# Mutating a minibinder against a Flavobacteriaceae response regulator

The target is a response regulator transcription factor from Flavobacteriaceae, and the sequence used here may be one domain of it.

Target sequence: MDKRIFKIIIADDNRFFADALRDFLNKKKSFDVLATCNTIDDTIKQTNSTNFDLLILDLSFRGVRSLDFIKQIRPEKSKFKIVCLTSYNNKIIKNEAIKNGVDHFLGKDDSIENFPALIKTILTSDIKIHNAIQPQLSSCELTARQIDIIKACFIFSTEKEIADSLGISINTLKTHKQNLFTKTSTKNNIQLIKFGIKEGIIVV

The starting design was a helical minibinder of 79 residues.

Starting sequence: DDDDDLKELIRIFKKLMKKFSKMFSKDTVSDEGLKELKKLAKKLEKLLKNIDDPASFEAKRQFRSIRFLFWLLQDFRKQ

Predicted structure:
Amino acid sequence: MDKRIFKIIIADDNRFFADALRDFLNKKKSFDVLATCNTIDDTIKQTNSTNFDLLILDLSFRGVRSLDFIKQIRPEKSKFKIVCLTSYNNKIIKNEAIKNGVDHFLGKDDSIENFPALIKTILTSDIKIHNAIQPQLSSCELTARQIDIIKACFIFSTEKEIADSLGISINTLKTHKQNLFTKTSTKNNIQLIKFGIKEGIIVV
Amino acid sequence: DDDDDLKELIRIFKKLMKKFSKMFSKDTVSDEGLKELKKLAKKLEKLLKNIDDPASFEAKRQFRSIRFLFWLLQDFRKQ
Repeated sequence: MDKRIFKIIIADDNRFFADALRDFLNKKKSFDVLATCNTIDDTIKQTNSTNFDLLILDLSFRGVRSLDFIKQIRPEKSKFKIVCLTSYNNKIIKNEAIKNGVDHFLGKDDSIENFPALIKTILTSDIKIHNAIQPQLSSCELTARQIDIIKACFIFSTEKEIADSLGISINTLKTHKQNLFTKTSTKNNIQLIKFGIKEGIIVV
Repeated sequence: DDDDDLKELIRIFKKLMKKFSKMFSKDTVSDEGLKELKKLAKKLEKLLKNIDDPASFEAKRQFRSIRFLFWLLQDFRKQ
């Protein structure tokens, strides 16, 4: 088992980062990076047509979020593991990733000693690794409905459009947003959208 | 201004990422190469502090990718 060569796909919209990570991993005897993917479409194509062990997956892909496509990336019968390796190292995104079926969550700004050994541990055991949240990003917890409200504020221009998209009344939306403003320390839709972009709820 | 700083920031990002890829494809990393990487990363960090708009969120996100590569480089050099 420890002499096995693990096959990896890297998906990150930063082509240069993906290439550097590939070159690093390929110097190790235990790994073979089969592909680097820089778009969600290429990632879906590769993961559905290739037999491999691990997808290293970034969150942001030029205006789209990989977390919104996990079921397409990994159909139910797939056996590979997904490690989210992302700059959005916060509790909100970590909880969303786990809820969407990501197996492990790692921040790019985490202090990770011996990354190859960590990857081997993930691949050879049932241990789930979720790095501790660093305090430089927000640590608030949001419900799925609250996340949907933040996304809708970015997509739609009016309170009526936002409420309609969520299937609620304007008065109900106002109540939800009051709770959101308190949790996020924001005062209006513009600040809430900026919070969403900062945390990775919205990618532009 | 912020637009000129953003262009310089992108240029330094690309240069850093290419240098990391080149260093990882080789068997060794020279002290001169490491010194140059650290100098570029310091310049990049200084530029990031001068930018305070939504574009800075993307730039700061990309800087975390560079920090991750420095962690990998430290591991690579311990061999």

The site comprised a target helix carrying Phe16, Phe17, Ala20 and Phe24, the nearby Leu85 and Phe115, and loops around Ser87 and Lys108 to Ile112. The binder met it mainly with its first and third helices. All structures and binding effects described here were predicted by computation, not measured.

Each mutant was built on the best design so far, called the current lead, and compared with it. Mutated positions always belong to the binder.

## 1. Positions 24, 68 and 79

The first mutant changed phenylalanine 24 to histidine, phenylalanine 68 to glutamate and glutamine 79 to tryptophan. Binder Phe24 had rested against target Ala20, Asp23 and Phe24, while Phe68 lay among target Phe17, Leu85, Lys108 and Phe115. Gln79 only grazed target Lys28.

Predicted binding was greatly reduced, and no reliable binding mode emerged. Burying a carboxylate among hydrophobic groups is costly, which made Glu68 a plausible cause, though the mutations were not tested separately.

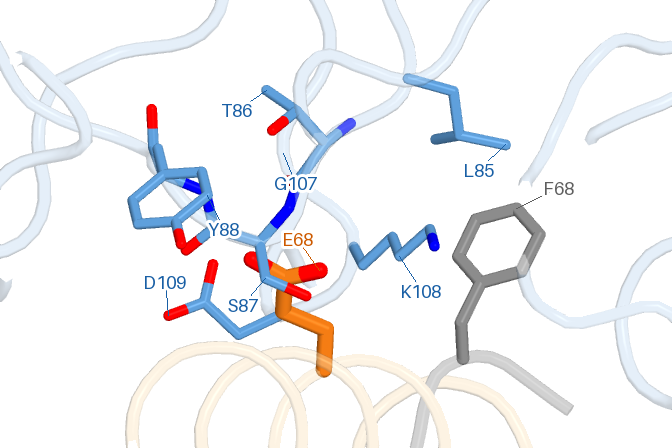
Phenylalanine 68 to glutamate, laid onto the earlier pose near target Leu85, Ser87 and Lys108, with the old side chain gray, the new one orange and target residues blue. Only one of the repeated predictions is pictured each time, with dashes for its possible hydrogen bonds; the text goes by what most predictions agree on, which may be fewer bonds.

## 2. Positions 17, 18 and 65

Next came methionine 17 to serine, lysine 18 to aspartate and serine 65 to proline. Met17 had covered target Phe16 and Phe17, and Lys18 leaned on Phe16. Ser65 touched target Phe17 and hydrogen-bonded to Lys108.

The calculation strongly disfavored this mutant and could not place it with confidence. The shorter side chains probably left the target's rings uncovered, and proline, lacking a backbone NH, may have disrupted the third helix.

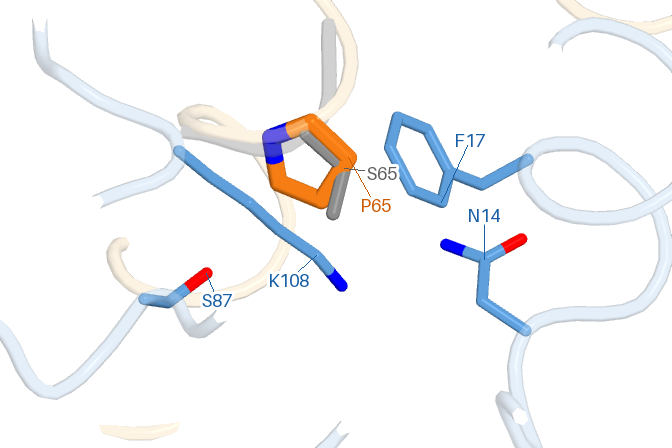
Serine 65 to proline, beside target Asn14, Phe17, Ser87 and Lys108.

## 3. Positions 65, 69 and 75

This mutant combined serine 65 to valine, leucine 69 to valine and aspartate 75 to glutamate. Ser65 had bonded to target Lys108, Leu69 contacted target Phe17 and Ala20, and Asp75 just brushed target Asn114.

The mutations were predicted to destabilize the complex severely, leaving its geometry uncertain. Valine cannot replace serine's hydrogen bond and has less reach than leucine, so either loss could have mattered.

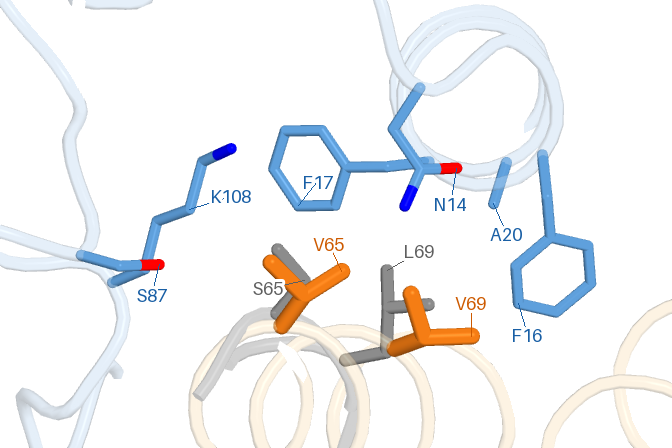
Serine 65 to valine and leucine 69 to valine, with target Phe17, Ala20 and Lys108.

## 4. Positions 62, 69 and 75

Leucine 69 to valine was now paired with glutamine 62 to methionine and aspartate 75 to proline. Leu69 and Asp75 began with the contacts just described, and Gln62 had hydrogen-bonded to target Asn14.

The modelled interaction got much weaker, with no dependable pose. Val69 was common to both mutants, but losing a polar partner for target Asn14 or putting proline in a helix could also have been responsible.

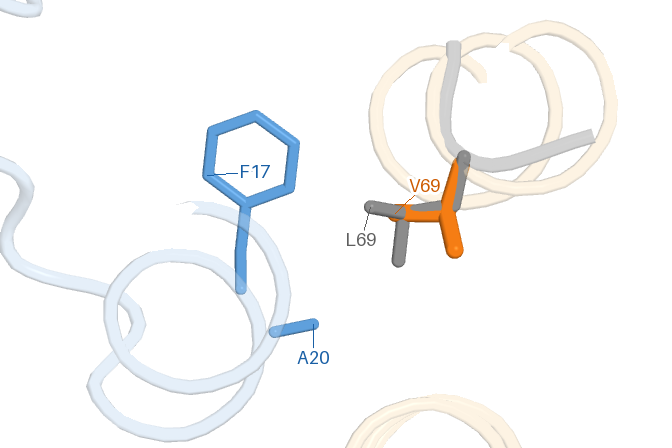
Leucine 69 to valine, next to target Phe17 and Ala20.

## 5. Positions 26, 61 and 68

The mutations were lysine 26 to leucine, arginine 61 to asparagine and phenylalanine 68 to glutamine. Lys26 had hardly met target Lys27, whereas Phe68 filled the hydrophobic patch. Arg61 formed salt bridges with target Asp13 and Asp58, lay against Ser87 and Tyr88, and made a backbone hydrogen bond to Ser87.

Together they were predicted to weaken binding sharply, and the binder found no convincing position. Asparagine probably lacked arginine's reach, and glutamine, although neutral, seemed a poor substitute for an aromatic ring.

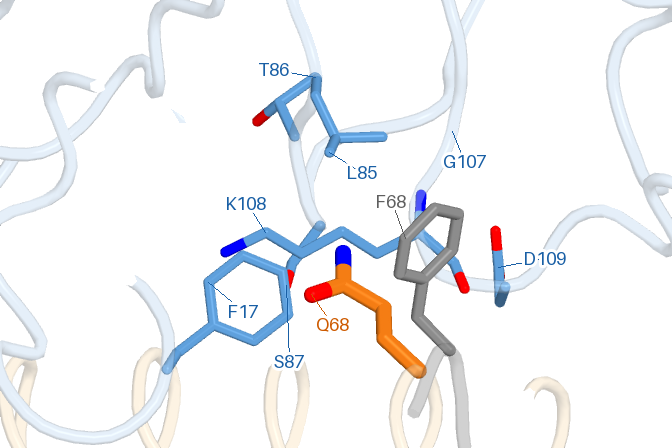
Phenylalanine 68 to glutamine, laid onto the earlier pose near target Phe17, Leu85 and Lys108.

## 6. Position 62

A single mutation, glutamine 62 to glutamate, altered the side chain that touched and hydrogen-bonded to target Asn14.

Predicted binding was essentially unchanged, and the current lead stayed. Glu62 kept the bond, suggesting that either an amide or a carboxylate could serve. Binder Arg61 lost its salt bridges and its proximity to the like-charged target Lys108 but bonded to target Tyr88, while binder Asp75 bonded to the backbone of target Phe115. These shifts may have balanced out.

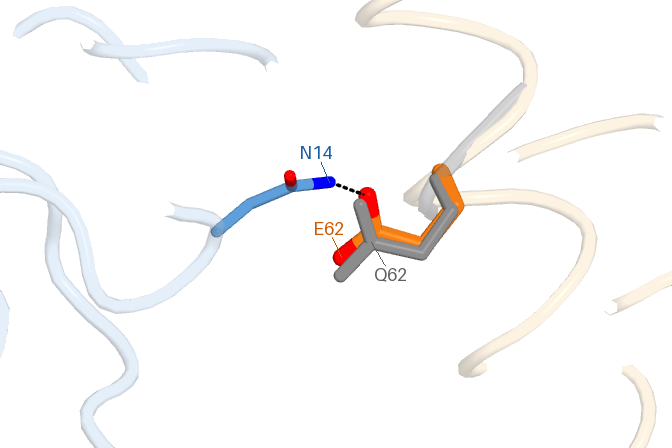
Glutamine 62 to glutamate, facing target Asn14.

## 7. Positions 57, 65 and 72

This mutant carried phenylalanine 57 to tyrosine, serine 65 to aspartate and leucine 72 to alanine. Phe57 had lain against target Ile197 and Lys198, Ser65 against target Phe17 and Lys108, and Leu72 against target Phe24 and Phe115.

The set was heavily disfavored by the calculation, which gave no trustworthy complex. Alanine probably left a gap between the target's rings, and aspartate may have brought a charge too close to target Phe17.

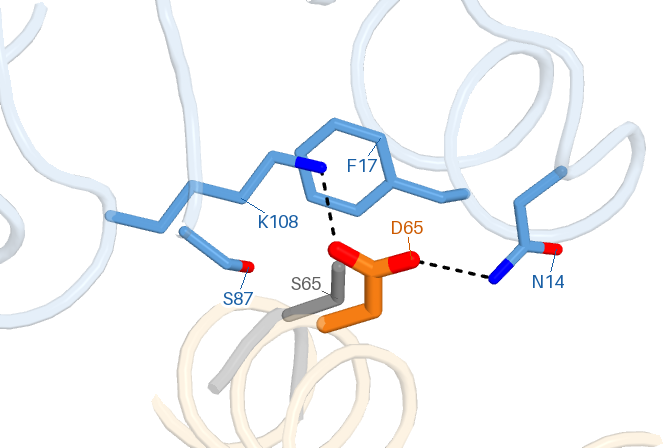
Serine 65 to aspartate, with target Asn14, Phe17, Ser87 and Lys108.

## 8. Positions 57, 63 and 71

Phenylalanine 57 to tyrosine returned, alongside phenylalanine 63 to tyrosine and tryptophan 71 to glutamine. Phe57 had contacted target Ile197 and Lys198, Phe63 had no lasting target contact, and Trp71 rested on target Ser111.

Predicted binding was improved, and this mutant became the current lead. Gln71 hydrogen-bonded to the backbone of target Asp110 and Ile112, while Tyr57 only skimmed its old partners and Tyr63 stayed clear of the target. Binder Arg61 also lost its close approach to target Lys108. An amide plausibly suited the loop's exposed backbone better than a bulky ring, though no mutant isolated that effect.

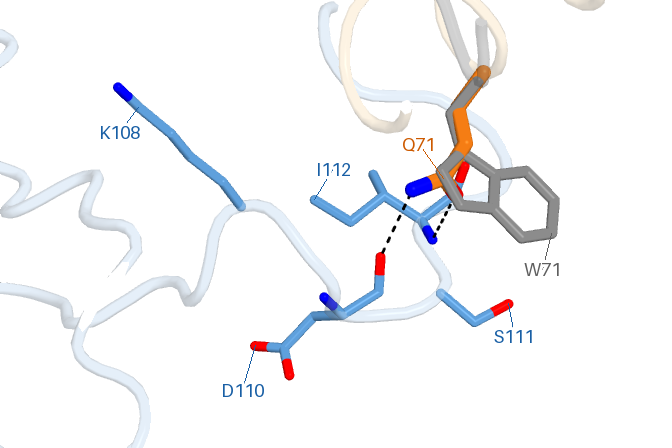
Tryptophan 71 to glutamine, beside target Lys108, Asp110, Ser111 and Ile112.

## 9. Positions 53, 64 and 65

The next mutations were aspartate 53 to serine, arginine 64 to serine and serine 65 to threonine. Asp53 had no steady partner on the target. Arg64 touched target Ser87 and formed a salt bridge with Asp109, and Ser65 met target Phe17 and Lys108.

The modelled interaction got stronger, and all three were carried into the current lead. Ser64 and Thr65 both hydrogen-bonded to target Ser87, Thr65 lay against target Phe17 and Lys108, and Ser53 remained free. Binder Arg61 gained bonds to target Tyr88 and the Lys198 backbone, while binder Ser21 lost its bond to target Asp23. Small hydroxyl side chains may have allowed a closer fit, with threonine's methyl group adding nonpolar contact.

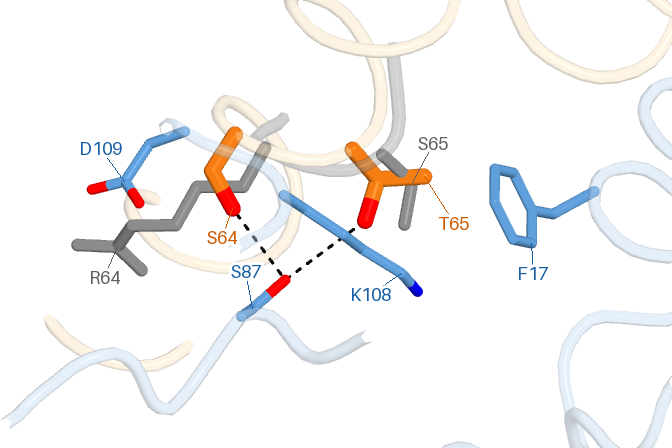
Arginine 64 to serine and serine 65 to threonine, with target Phe17, Ser87, Lys108 and Asp109.

## 10. Positions 20, 21 and 61

Here the changes were phenylalanine 20 to histidine, serine 21 to lysine and arginine 61 to proline. Binder Phe20 had made no persistent target contact, Ser21 touched target Phe16, and Arg61 engaged target Ser87, Tyr88 and the Lys198 backbone.

A large drop in binding was predicted, and the pose was unresolved. Proline could not span arginine's contacts, and His20 may have disturbed the binder's own core.

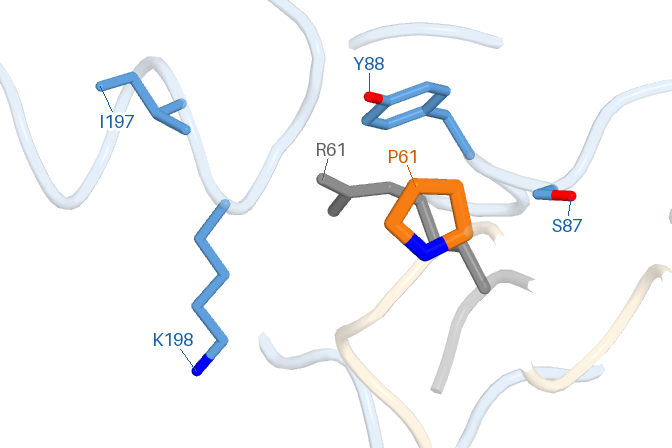
Arginine 61 to proline, near target Ser87, Tyr88, Ile197 and Lys198.

## 11. Positions 24, 65 and 68

This mutant took phenylalanine 24 to leucine, threonine 65 to valine and phenylalanine 68 to tyrosine. Binder Phe24 had covered target Ala20 and Phe24, Thr65 bonded to target Ser87, and Phe68 occupied the patch by target Leu85.

Though conservative, the mutations were predicted to destabilize the complex greatly, and no credible pose remained. Valine removed a bonding hydroxyl, while tyrosine may have pushed one into hydrophobic surroundings.

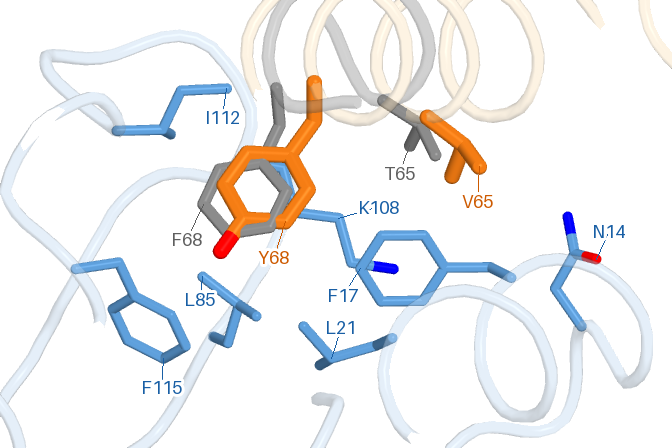
Phenylalanine 68 to tyrosine and threonine 65 to valine, among target Phe17, Leu85, Lys108 and Phe115.

## 12. Positions 18, 24 and 67

Lysine 18 to leucine, phenylalanine 24 to methionine and arginine 67 to histidine were tried together. Lys18 had touched target Phe16, binder Phe24 met target Ala20 and Phe24, and Arg67 scarcely reached target Asp109.

The modelled interaction got far weaker. Yet Leu18 and Met24 kept the same partners, and His67 contacted target Asp109 and bonded to the Lys108 backbone. Hydrogen bonds from binder Lys26 to target Lys27 and from binder Arg61 to target Lys198 disappeared. The contacts did not readily explain so large a drop, though methionine may have fitted less well than a flat ring.

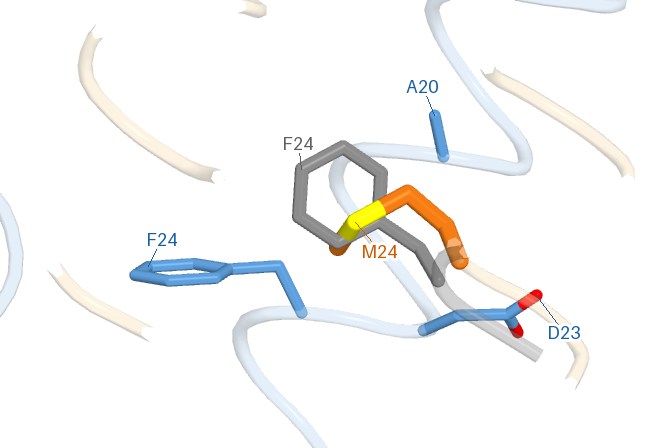
Phenylalanine 24 to methionine, against target Ala20, Asp23 and Phe24.

## 13. Position 27

The sole mutation was aspartate 27 to proline, in a binder loop where Asp27 had formed a salt bridge with target Lys27.

It was predicted to strengthen binding and entered the current lead. Pro27 made only glancing contact with the lysine, so contacts did not account for the gain. Exposed salt bridges often contribute little, and proline may have stiffened the loop in a suitable shape.

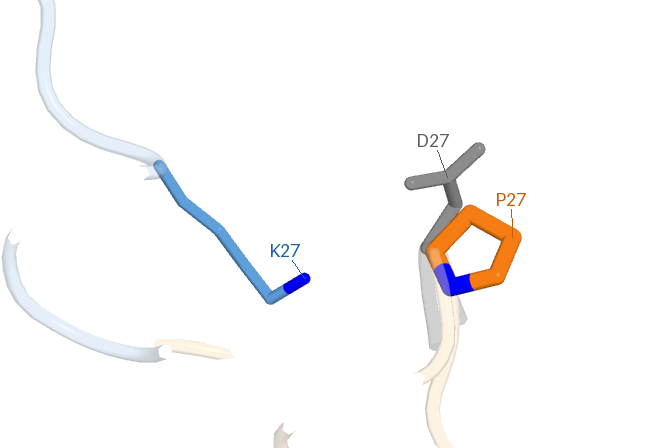
Aspartate 27 to proline, next to target Lys27.

## 14. Positions 21, 61 and 72

Serine 21 to lysine and arginine 61 to proline were combined with leucine 72 to isoleucine. Ser21 had touched target Phe16, Arg61 reached target Ser87, Tyr88 and Lys198, and Leu72 lay against target Phe24 and Phe115.

Predicted binding fell steeply, and the pose shifted. Lys21 still met target Phe16, and Pro61 kept target Ser87 and Tyr88 but lost Lys198. Ile72 traded target Phe115 for Ala20 and Ile112. Binder Met17, Lys18 and Phe24 each lost contact with a target phenylalanine, which probably outweighed new contacts elsewhere.

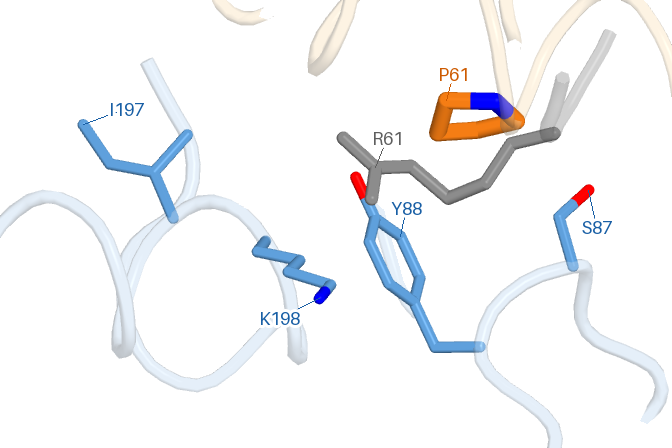
Arginine 61 to proline, with target Ser87, Tyr88, Ile197 and Lys198.

## 15. Positions 54, 61 and 64

This mutant changed proline 54 to serine, arginine 61 to proline and serine 64 to arginine. Pro54 had no stable target contact, Arg61 spanned target Ser87, Tyr88 and Lys198, and Ser64 touched target Asp109.

The calculation disfavored it. Arg64 regained the salt bridge with target Asp109 and bonded to the Ser87 backbone, and Ser54 stayed off the target. However, both position 61 and binder Tyr57 lost target Lys198, suggesting that the salt bridge did not compensate for loosening this edge.

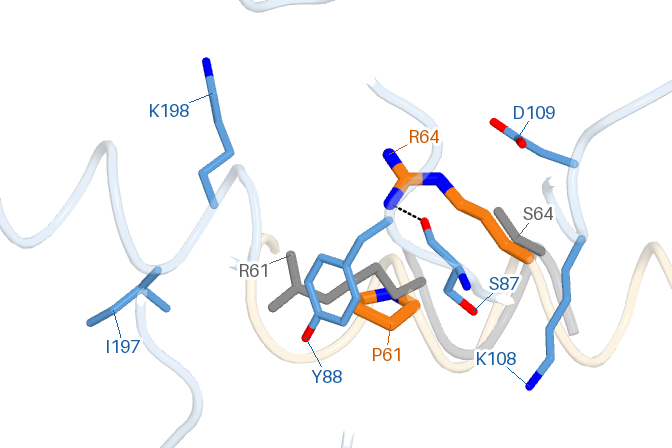
Serine 64 to arginine and arginine 61 to proline, near target Ser87, Tyr88, Asp109 and Lys198.

## What the predictions favor

The best design was mutant 13, which also carried the mutations of mutants 8 and 9. Its predicted binding was greatly improved over the start, and its interface was modelled with confidence.

Final sequence: DDDDDLKELIRIFKKLMKKFSKMFSKPTVSDEGLKELKKLAKKLEKLLKNIDSPASYEAKRQYSTIRFLFQLLQDFRKQ

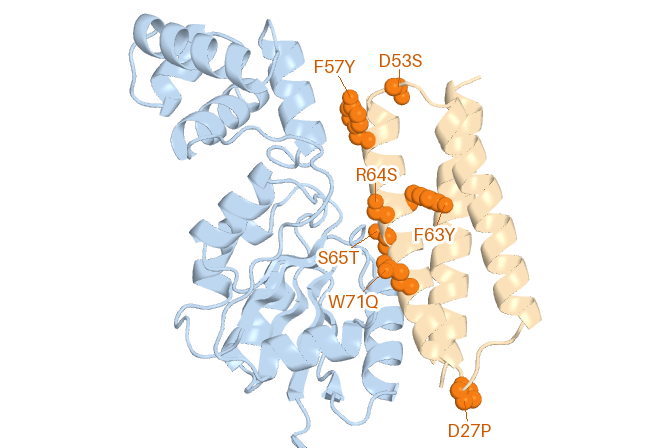
The final complex, with the target pale blue, the binder pale orange and side chains that differ from the start as orange spheres.

The predictions favored hydrophobic cover for the target's phenylalanines, supplied by binder Met17, Phe24, Phe68, Leu69, Leu72 and Phe76. Phe68 was central, contacting target Phe17, Leu85, Lys108 and Phe115. Every mutant that replaced binder Phe24, Phe68, Leu69 or Leu72 was strongly disfavored, although each carried other mutations too.

Around this core, the calculation favored a small hydroxyl side chain at binder position 65 near target Ser87, serine at 64, and glutamine at 71 for the backbone of target Asp110 and Ile112. It also favored keeping the long arginine at 61 and placing proline in the loop at 27.

The changes to avoid, on these predictions, were shrinking the hydrophobic side chains or making them polar, removing the hydroxyl at 65, and introducing proline into the third helix. Salt bridges at the rim were a poor guide, since predicted binding improved in mutants that gave up those to target Asp109 and Lys27.